# Redesigning a minibinder against FliS

The target is the flagellar secretion chaperone FliS from Gammaproteobacteria.

Target sequence: MDIRTQNALRQYQSVNVDATAAIASPHRLVQMLFEGGLERLASAKGHLERSEVIPKSEMIGKAVGIINGLREGLNFEAGGELAINLDRVYDYLQRRLLEANLKNDIGMIDEVAARLTELKTAWDEIGPQTSTAPIEGEPGEINSTA

Starting binder: RLRRLRRRYLELKEELERSKDEGDSETLEDLVDIYETFMYYVEQGIPVEEVAFNPEFLRALARRR

In silico complex, binder last:
């Protein structure tokens, strides 16, 4: 990869992240972290399936860092028990990923990805998909069976 | 929305019941509790994104680059 291509990719990535983060809603910021973490885990799994240990470790490290961002962003004062429970899950997932990395264990990567997906699923349901949100959802979708 | 949360919650509770005799159910217990809290906050109209994370810290972290 030549220097011009490498610089363009890095500059594109940097500008895109900064602009998105600067205007993204708090809900969207958390969505972006979940998405980024899951993408890294999928890449790590793919690398491990191909016995590409160094890139696998790199992707796991990035996923651990993203989970750390989720933890640092928790609001323990206002979030109370929810923040405590989230932090406990995140702590386990980070420790599990480090273990998966040491043991080259795809099953552990899958376990962490499944748990992040459950968290992301819940998170996606609470807010609007991509915009600033009233907490109440869109009208006309409320339909529950007794 | 609440319907989907409740469906996933019930599926997680079933998974927890199947795994309670195994060793690794603590994370599932925490996930069930998180889903319960999310459903409660939606029902009460609590803006969970204000409660679950510190947006000023996340915004600052994203801008440090």
């Amino acid at each position: 990869m030549d220097i011009r291509t490498q610089n363009a990719l890095r500059q594109y990535q940097s500008v895109n992240v900064d602009a998105t983060a600067a205007i993204a809603s708090p809900h969207r910021l958390v969505q972006m972290l979940f998405e980024g973490g899951l993408e890294r885990l999928a890449s790590a799994k793919g690398h491990l399936e191909r016995s590409e240990v160094i890139p696998k470790s790199e992707m796991i490290g990035k996923a651990v860092g993203i989970i750390n961002g989720l933890r640092e962003g928790l609001n323990f004062e206002a979030g109370g028990e929810l923040a405590i429970n989230l932090d406990r899950v995140y702590d386990y997932l980070q420790r599990r990923l480090l273990e998966a990395n040491l043991k080259n264990d795809i099953g552990m990567i899958d376990e962490v990805a499944a748990r992040l997906t459950e968290l992301k699923t819940a998170w996606d349901e609470i807010g609007p998909q991509t915009s600033t949100a009233p907490i109440e959802g869109e009208p006309g979708e409320i339909n529950s069976t007794a | 929305r609440l319907r989907r949360l409740r469906r996933r919650y019930l599926e997680l509770k079933e998974e927890l019941e199947r795994s309670k005799d195994e060793g690794d159910s603590e994370t599932l217990e925490d996930l069930v509790d998180i889903y319960e809290t999310f459903m409660y906050y939606v029902e009460q109209g609590i803006p969970v994104e204000e409660v679950a994370f510190n947006p000023e810290f996340l915004r600052a972290l994203a801008r440090r680059r």

Every structure and outcome here is a computed prediction, plausible but never checked by measurement.

1. The first design changes A to Q at position 52, in the binder's third helix, where alanine rests against the target's W123. The model predicts impaired binding, so the starting binder remains the running best. Glutamine still touches W123 and makes a backbone hydrogen bond with the target's N75, but the neighboring binder residue V51 loses its backbone bond to G79. The longer side chain may be nudging this stretch out of place.

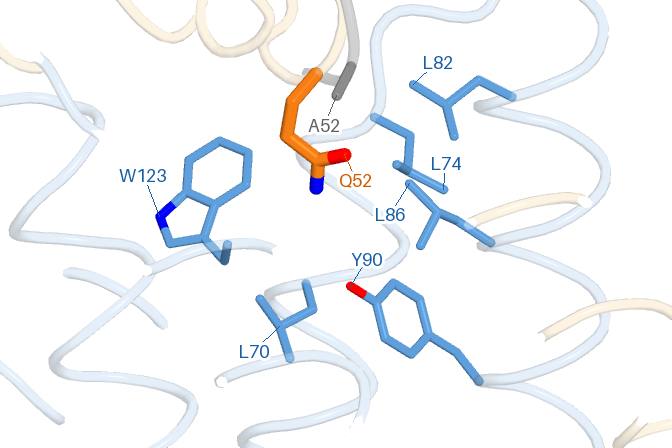
A to Q at position 52 near L74, L82, L86 and W123, with the old side chain gray, the new one orange and target residues blue. Here and below, any dashes link polar atoms that lie close in one sampled model; the discussion ignores those that don't recur across predictions.

2. Next come R to K at position 3 and D to T at position 24. R3 has no lasting contact with FliS, while D24 lies near the target's similarly charged E111. With both introduced, the modelled complex is about as tight as before, and neither is kept. K3 also stays clear, and T24 only grazes the target's E111 and R115. Removing that repulsion apparently buys little.

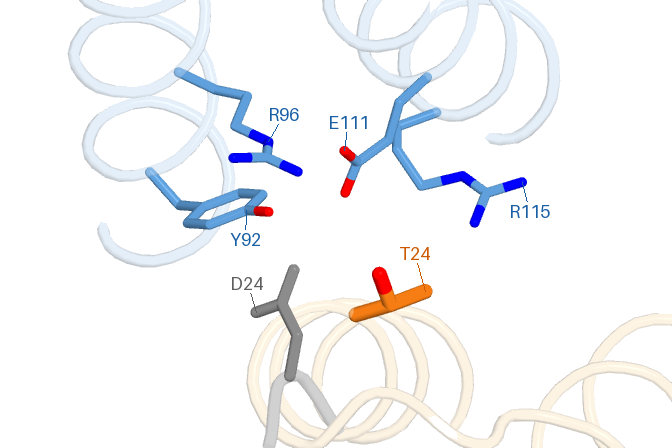
D to T at position 24, with the target's Y92, E111 and R115.

3. This design pairs R to N at position 8 with Y to W at position 41. R8 forms a salt bridge with the target's E118 and touches T121; Y41 leans on the target's L82. The predicted call is worse, and both are dropped. N8 gives up the bridge and hardly reaches T121, while W41 covers the target's G79 as well as L82. Either the shorter reach at 8 or the extra bulk at 41 could be responsible.

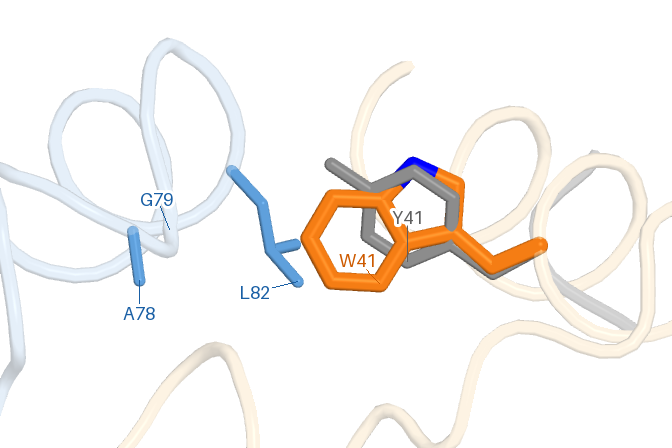
Y to W at position 41, beside the target's A78, G79 and L82.

4. The replacements are L to Y at position 5 and F to L at position 53. L5 touches the target's A122, and F53, in a binder loop, sits against the target's P26, V30 and W123. Binding is computed to suffer, so the running best stands. The model cannot place this binder reliably, leaving no new contacts to read. Losing a ring from a hydrophobic patch is a plausible cause, but so is crowding by tyrosine.

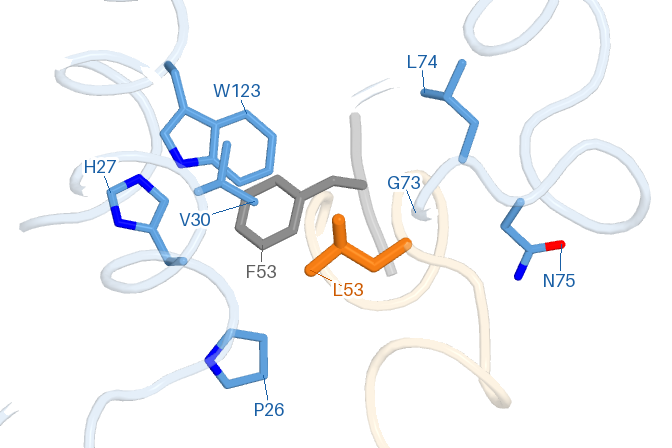
F to L at position 53, with target residues including P26, V30 and W123.

5. Here R becomes Q at position 4 and V becomes T at position 51. R4 makes a salt bridge with the target's E125; V51 touches the target's A78 and bonds to G79 backbone to backbone. The predicted complex is essentially no different, and the pair is set aside. Q4 still lies against E125, and T51 keeps the G79 bond without the A78 contact. The salt bridge looks dispensable, though small gains elsewhere may mask its loss.

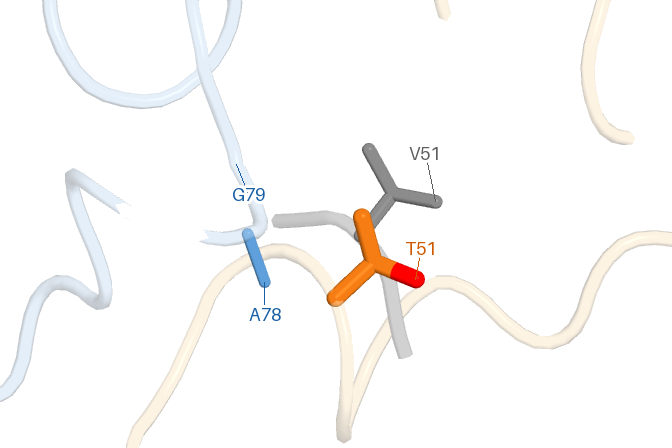
V to T at position 51, next to the target's A78 and G79.

6. This design makes T to S at position 37 and N to T at position 54. T37 touches the target's L82, and N54, in the loop, shares a backbone hydrogen bond with the target's G73. The computed call is better, and this becomes the running best. Both interactions survive, and T54 adds contact with the target's N75. Nearby, the binder's F53 reaches L74 and its F57 reaches G69. The loop may be seating more snugly, although neither replacement can take the credit alone.

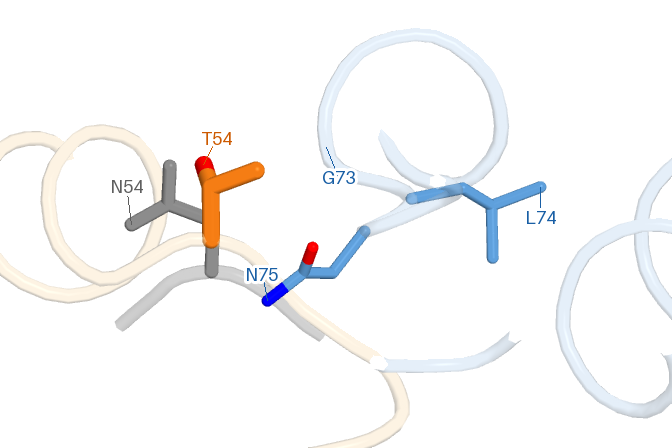
N to T at position 54, alongside the target's G73, L74 and N75.

7. Now E changes to P at position 15 and F to L at position 38. E15 forms a salt bridge with the target's R115, and F38 nestles among the target's L82, A122, W123 and I126. The model expects poorer binding, so neither carries forward. P15 has no stable contact, and L38 no longer reaches W123. Proline also lacks the backbone NH that a helix relies on, so both replacements are reasonable suspects.

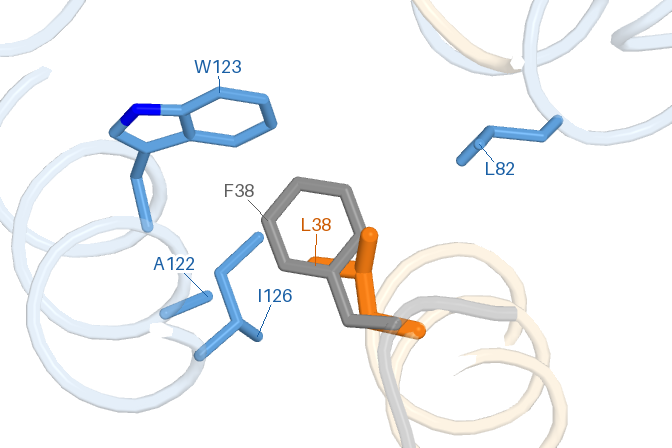
F to L at position 38, among the target's L82, A122, W123 and I126.

8. A to Q at position 52 is tried on the new running best, where the alanine's backbone bonds to the target's N75. The predicted complex is weaker, and alanine stays. Glutamine keeps that bond and reaches the target's L86 and W123, while the binder's F53 loses touch with L74. A polar amide is probably a poor guest among these hydrophobic side chains.

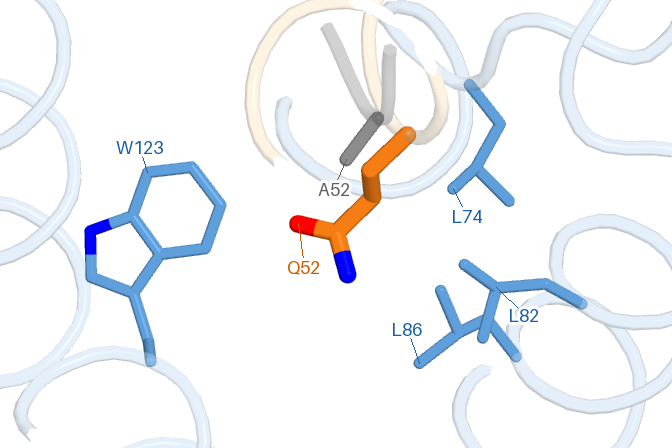
A to Q at position 52, with the target's L74, L82, L86 and W123.

9. This design combines A to I at position 52 with L to M at position 61. A52 has its backbone bond to the target's N75, and L61, in the fourth helix, touches the target's L29 and L33. The call, as modelled, is worse, and both are discarded. M61 keeps the same partners. I52 reaches the target's L82, L86 and W123, but the binder's E50 loses its hydrogen bond to N75 and F53 again leaves L74. Since isoleucine is hydrophobic, size may matter more than polarity at 52, though methionine could share the blame.

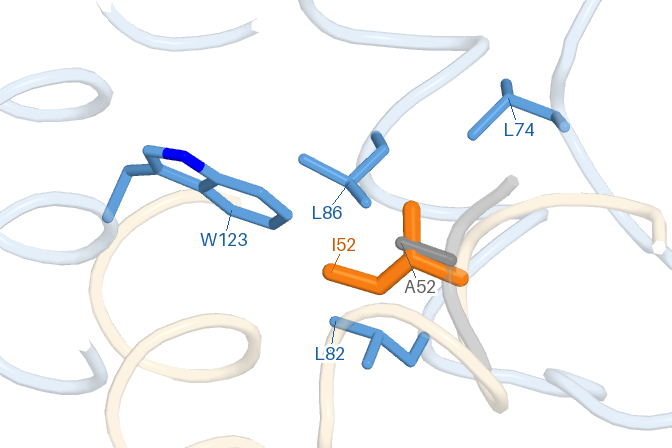
A to I at position 52, with the target's L74, L82, L86 and W123.

10. The next replacements are F to P at position 38 and L to I at position 58. F38 fills the space between the target's L82, A122, W123 and I126, while L58 touches the target's P26. Predicted binding is severely impaired, and the running best holds. No trustworthy arrangement of the complex emerges. Proline is the likelier culprit, since it removes a well-embedded ring and can kink the second helix, but it is not tested alone.

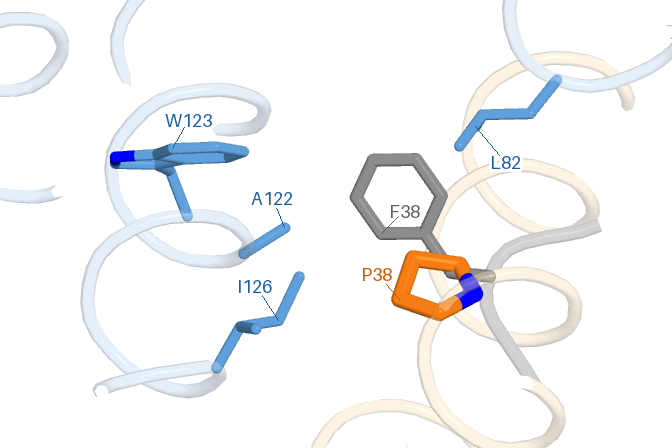
F to P at position 38, with the target's L82, A122, W123 and I126.

11. Y becomes V at position 35. The tyrosine lies against the target's A122 and hydrogen-bonds to the backbone of E118 and A122. With valine introduced, the computed complex is about equally tight, and the replacement is not adopted. V35 just brushes A122, and the binder's R8 loses its bridge to E118. Meanwhile the binder's R1 and L5 pick up the target's I126, which may compensate.

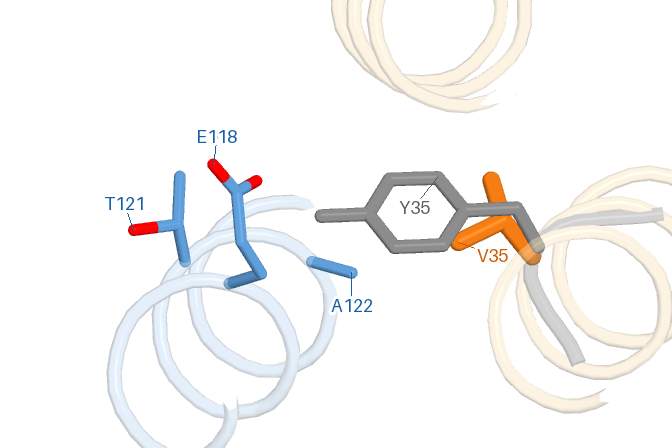
Y to V at position 35, near the target's E118, T121 and A122.

12. This design has R to M at position 8 and G to E at position 23. R8 bridges to the target's E118 and touches T121, while G23 has no consistent partner. The predicted call is better, and both enter the running best. M8 keeps the T121 contact without the bridge, E23 meets the target's Y92, and the binder's D24 gains a salt bridge with R115 despite lying close to E111. Methionine retains reach that asparagine lacked in design 3, and glutamate suits a helix better than glycine. Either might explain the gain.

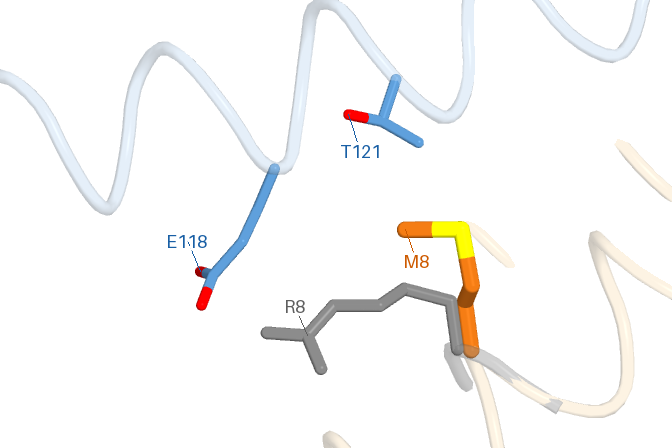
R to M at position 8, beside the target's E118 and T121.

13. Here R changes to V at position 7 and Y to M at position 41. R7 makes no regular contact with FliS, and Y41 rests on the target's L82. The model points to reduced binding, so both are left behind. V7 remains out of contact and M41 still touches L82, so the contacts offer no explanation. Valine's weak preference for helices could play a part.

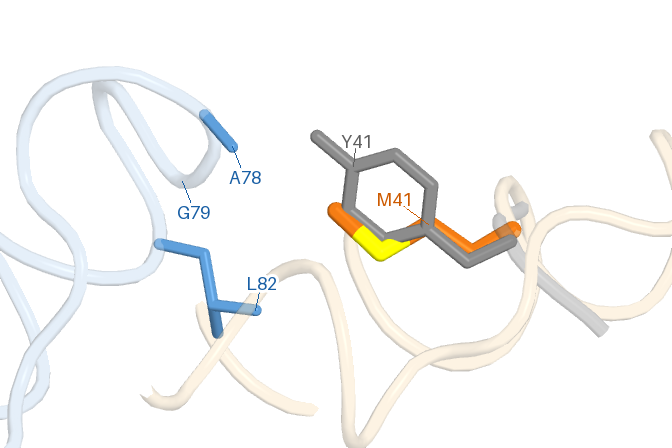
Y to M at position 41, with the target's A78, G79 and L82.

14. A to Q at position 52 returns on the current running best, where alanine still bonds through its backbone to the target's N75. The modelled complex is much weaker, and alanine is retained. Glutamine again reaches the target's L86 and W123, and the binder even recovers hydrogen bonds elsewhere. Those contacts do not account for the drop, but the repeated result suggests this site wants a small side chain.

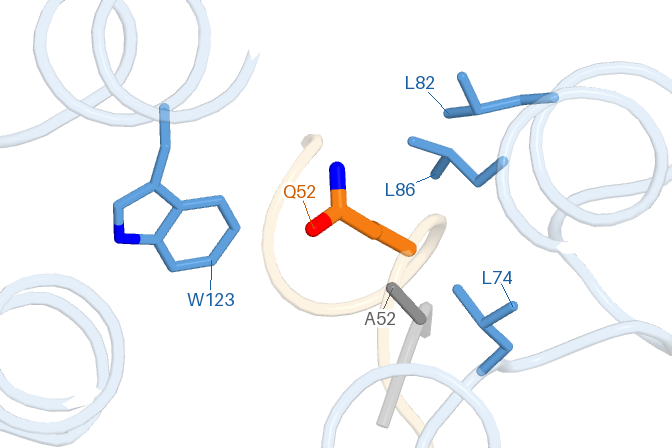
A to Q at position 52, surrounded by the target's L74, L82, L86 and W123.

15. This design makes R to E at position 3 and R to V at position 4. R3 skims the target's T145, and R4 has its salt bridge with the target's E125. The computed call is worse, and neither is kept. E3 finds no partner, while V4 touches E125 without pairing charges. Design 5 tolerated losing that bridge, so the cost may come from valine in a helix or from adding negative charge near an acidic part of FliS.

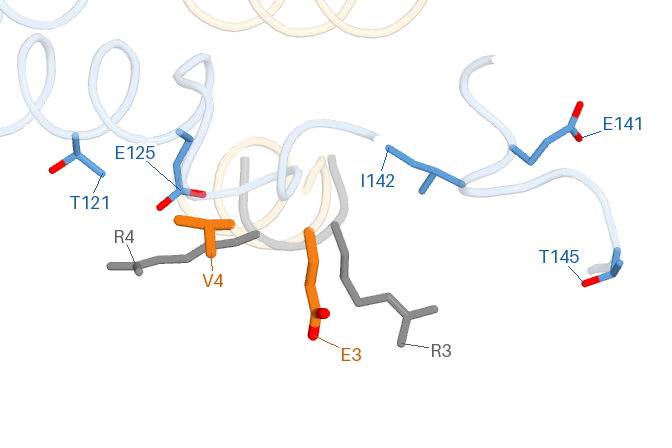
R to V at position 4 and R to E at position 3, with target residues including E125, E141 and T145.

16. Next are R to I at position 3 and I to V at position 34. R3 only flicks past the target's T145, whereas I34 sits among the target's L82, N85, L86 and L119. The prediction is for impaired binding, and the running best is unchanged. I3 makes no lasting contact, V34 falls short of L119, and the binder's D30 slips away from V89. Removing one carbon may leave a gap in this hydrophobic patch, though position 3 could contribute.

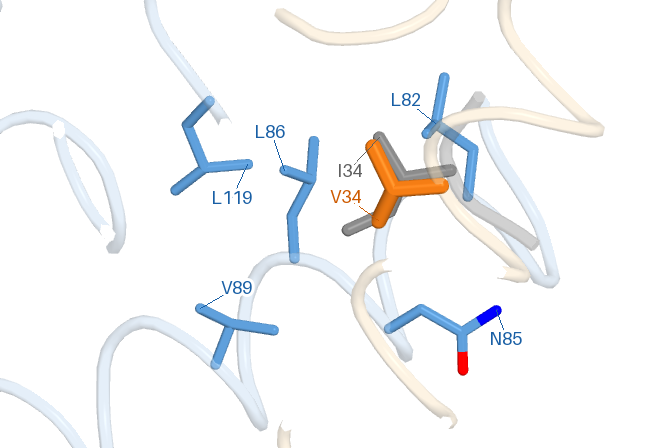
I to V at position 34, among the target's L82, N85, L86, V89 and L119.

17. The replacements are E to D at position 49 and V to A at position 51. E49 lies along the target's P26, H27 and W123, and V51 has its backbone bond to the target's G79. Together they give a looser predicted complex and are dropped. A51 preserves the bond, but D49 touches only W123. Aspartate's shorter reach is a plausible cause, although the pairing leaves that uncertain.

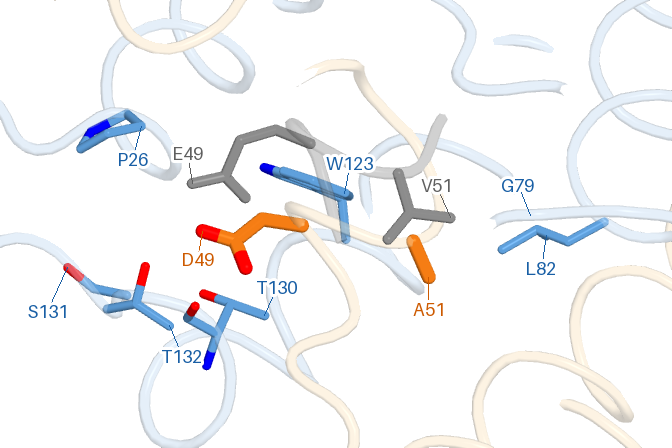
E to D at position 49 and V to A at position 51, with target residues including P26, G79 and W123.

18. R changes to S at position 1, the binder's N-terminus, where arginine makes only glancing contact with the target's E125. The modelled call is better, and serine joins the running best. S1 now hydrogen-bonds to E125 through its backbone, including a backbone-to-backbone bond. A small residue probably lets the end of the chain settle closer to FliS than a long, mobile arginine does.

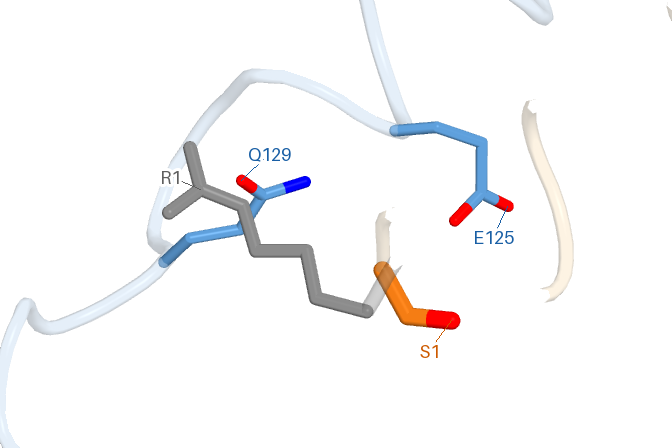
R to S at position 1 near the target's E125 and Q129, with the old binder overlaid on the new pose.

19. F becomes I at position 53. In the running best, this ring touches the target's V30, L70, G73, L74 and W123. Computed binding falls sharply, so phenylalanine stays. Isoleucine holds on to V30 and W123 but loses the rest, and the binder's E49 comes away from P26. Being hydrophobic is apparently not enough: the pocket seems to need a broad ring to span it, which also fits the leucine result in design 4.

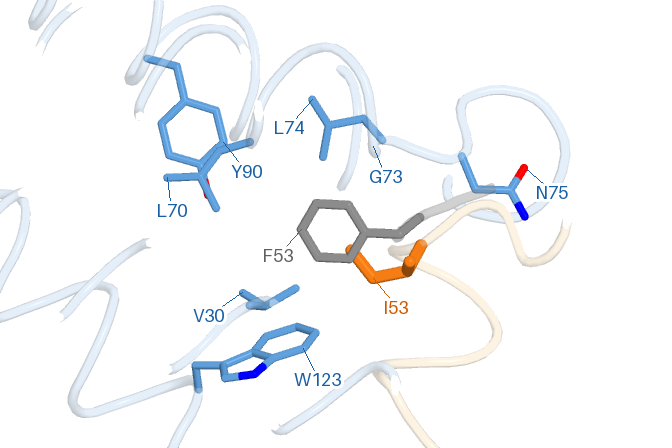
F to I at position 53, with target residues including V30, L70, G73, L74 and W123.

The best binder overall is design 18, predicted to bind far better than the start. It carries R to S at position 1, R to M at 8, G to E at 23, T to S at 37 and N to T at 54.

Final binder: SLRRLRRMYLELKEELERSKDEEDSETLEDLVDIYESFMYYVEQGIPVEEVAFTPEFLRALARRR

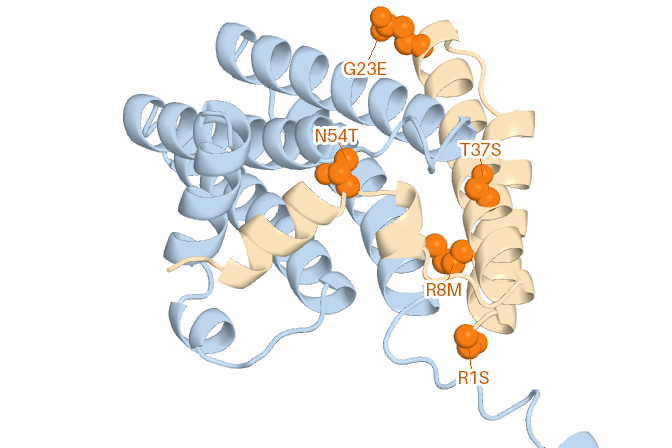
The whole final complex, with FliS pale blue, the binder pale orange and side chains that differ from the start as orange spheres.

What does FliS want from a binder? The predictions favor a well-filled hydrophobic center. The clearest case is phenylalanine at binder position 53, spanning the target's V30, L70, L74 and W123. Phenylalanine at 38, against L82, A122, W123 and I126, and isoleucine at 34, reaching L119, also look worth keeping, though that evidence comes from paired replacements. Position 52 does best with alanine, even though larger residues touch more of the target.

Around that center, the favored binder lays its backbone against the target, with positions 51, 52 and 54 bonding to G79, N75 and G73, and a small serine at 1 bonding to E125. Serine at 37 with threonine at 54 is favored as a pair, as is methionine at 8 with glutamate at 23. The binder's E15 and D24 form salt bridges with the target's R115, and its D30 with R88, but the bridges from positions 4 and 8 appear expendable, as does the ring at 35.

The predictions argue against bulk at 52, smaller side chains at 34, 38 and 53, and, more tentatively, shortening the glutamate at 49 or putting proline into the binder's helices.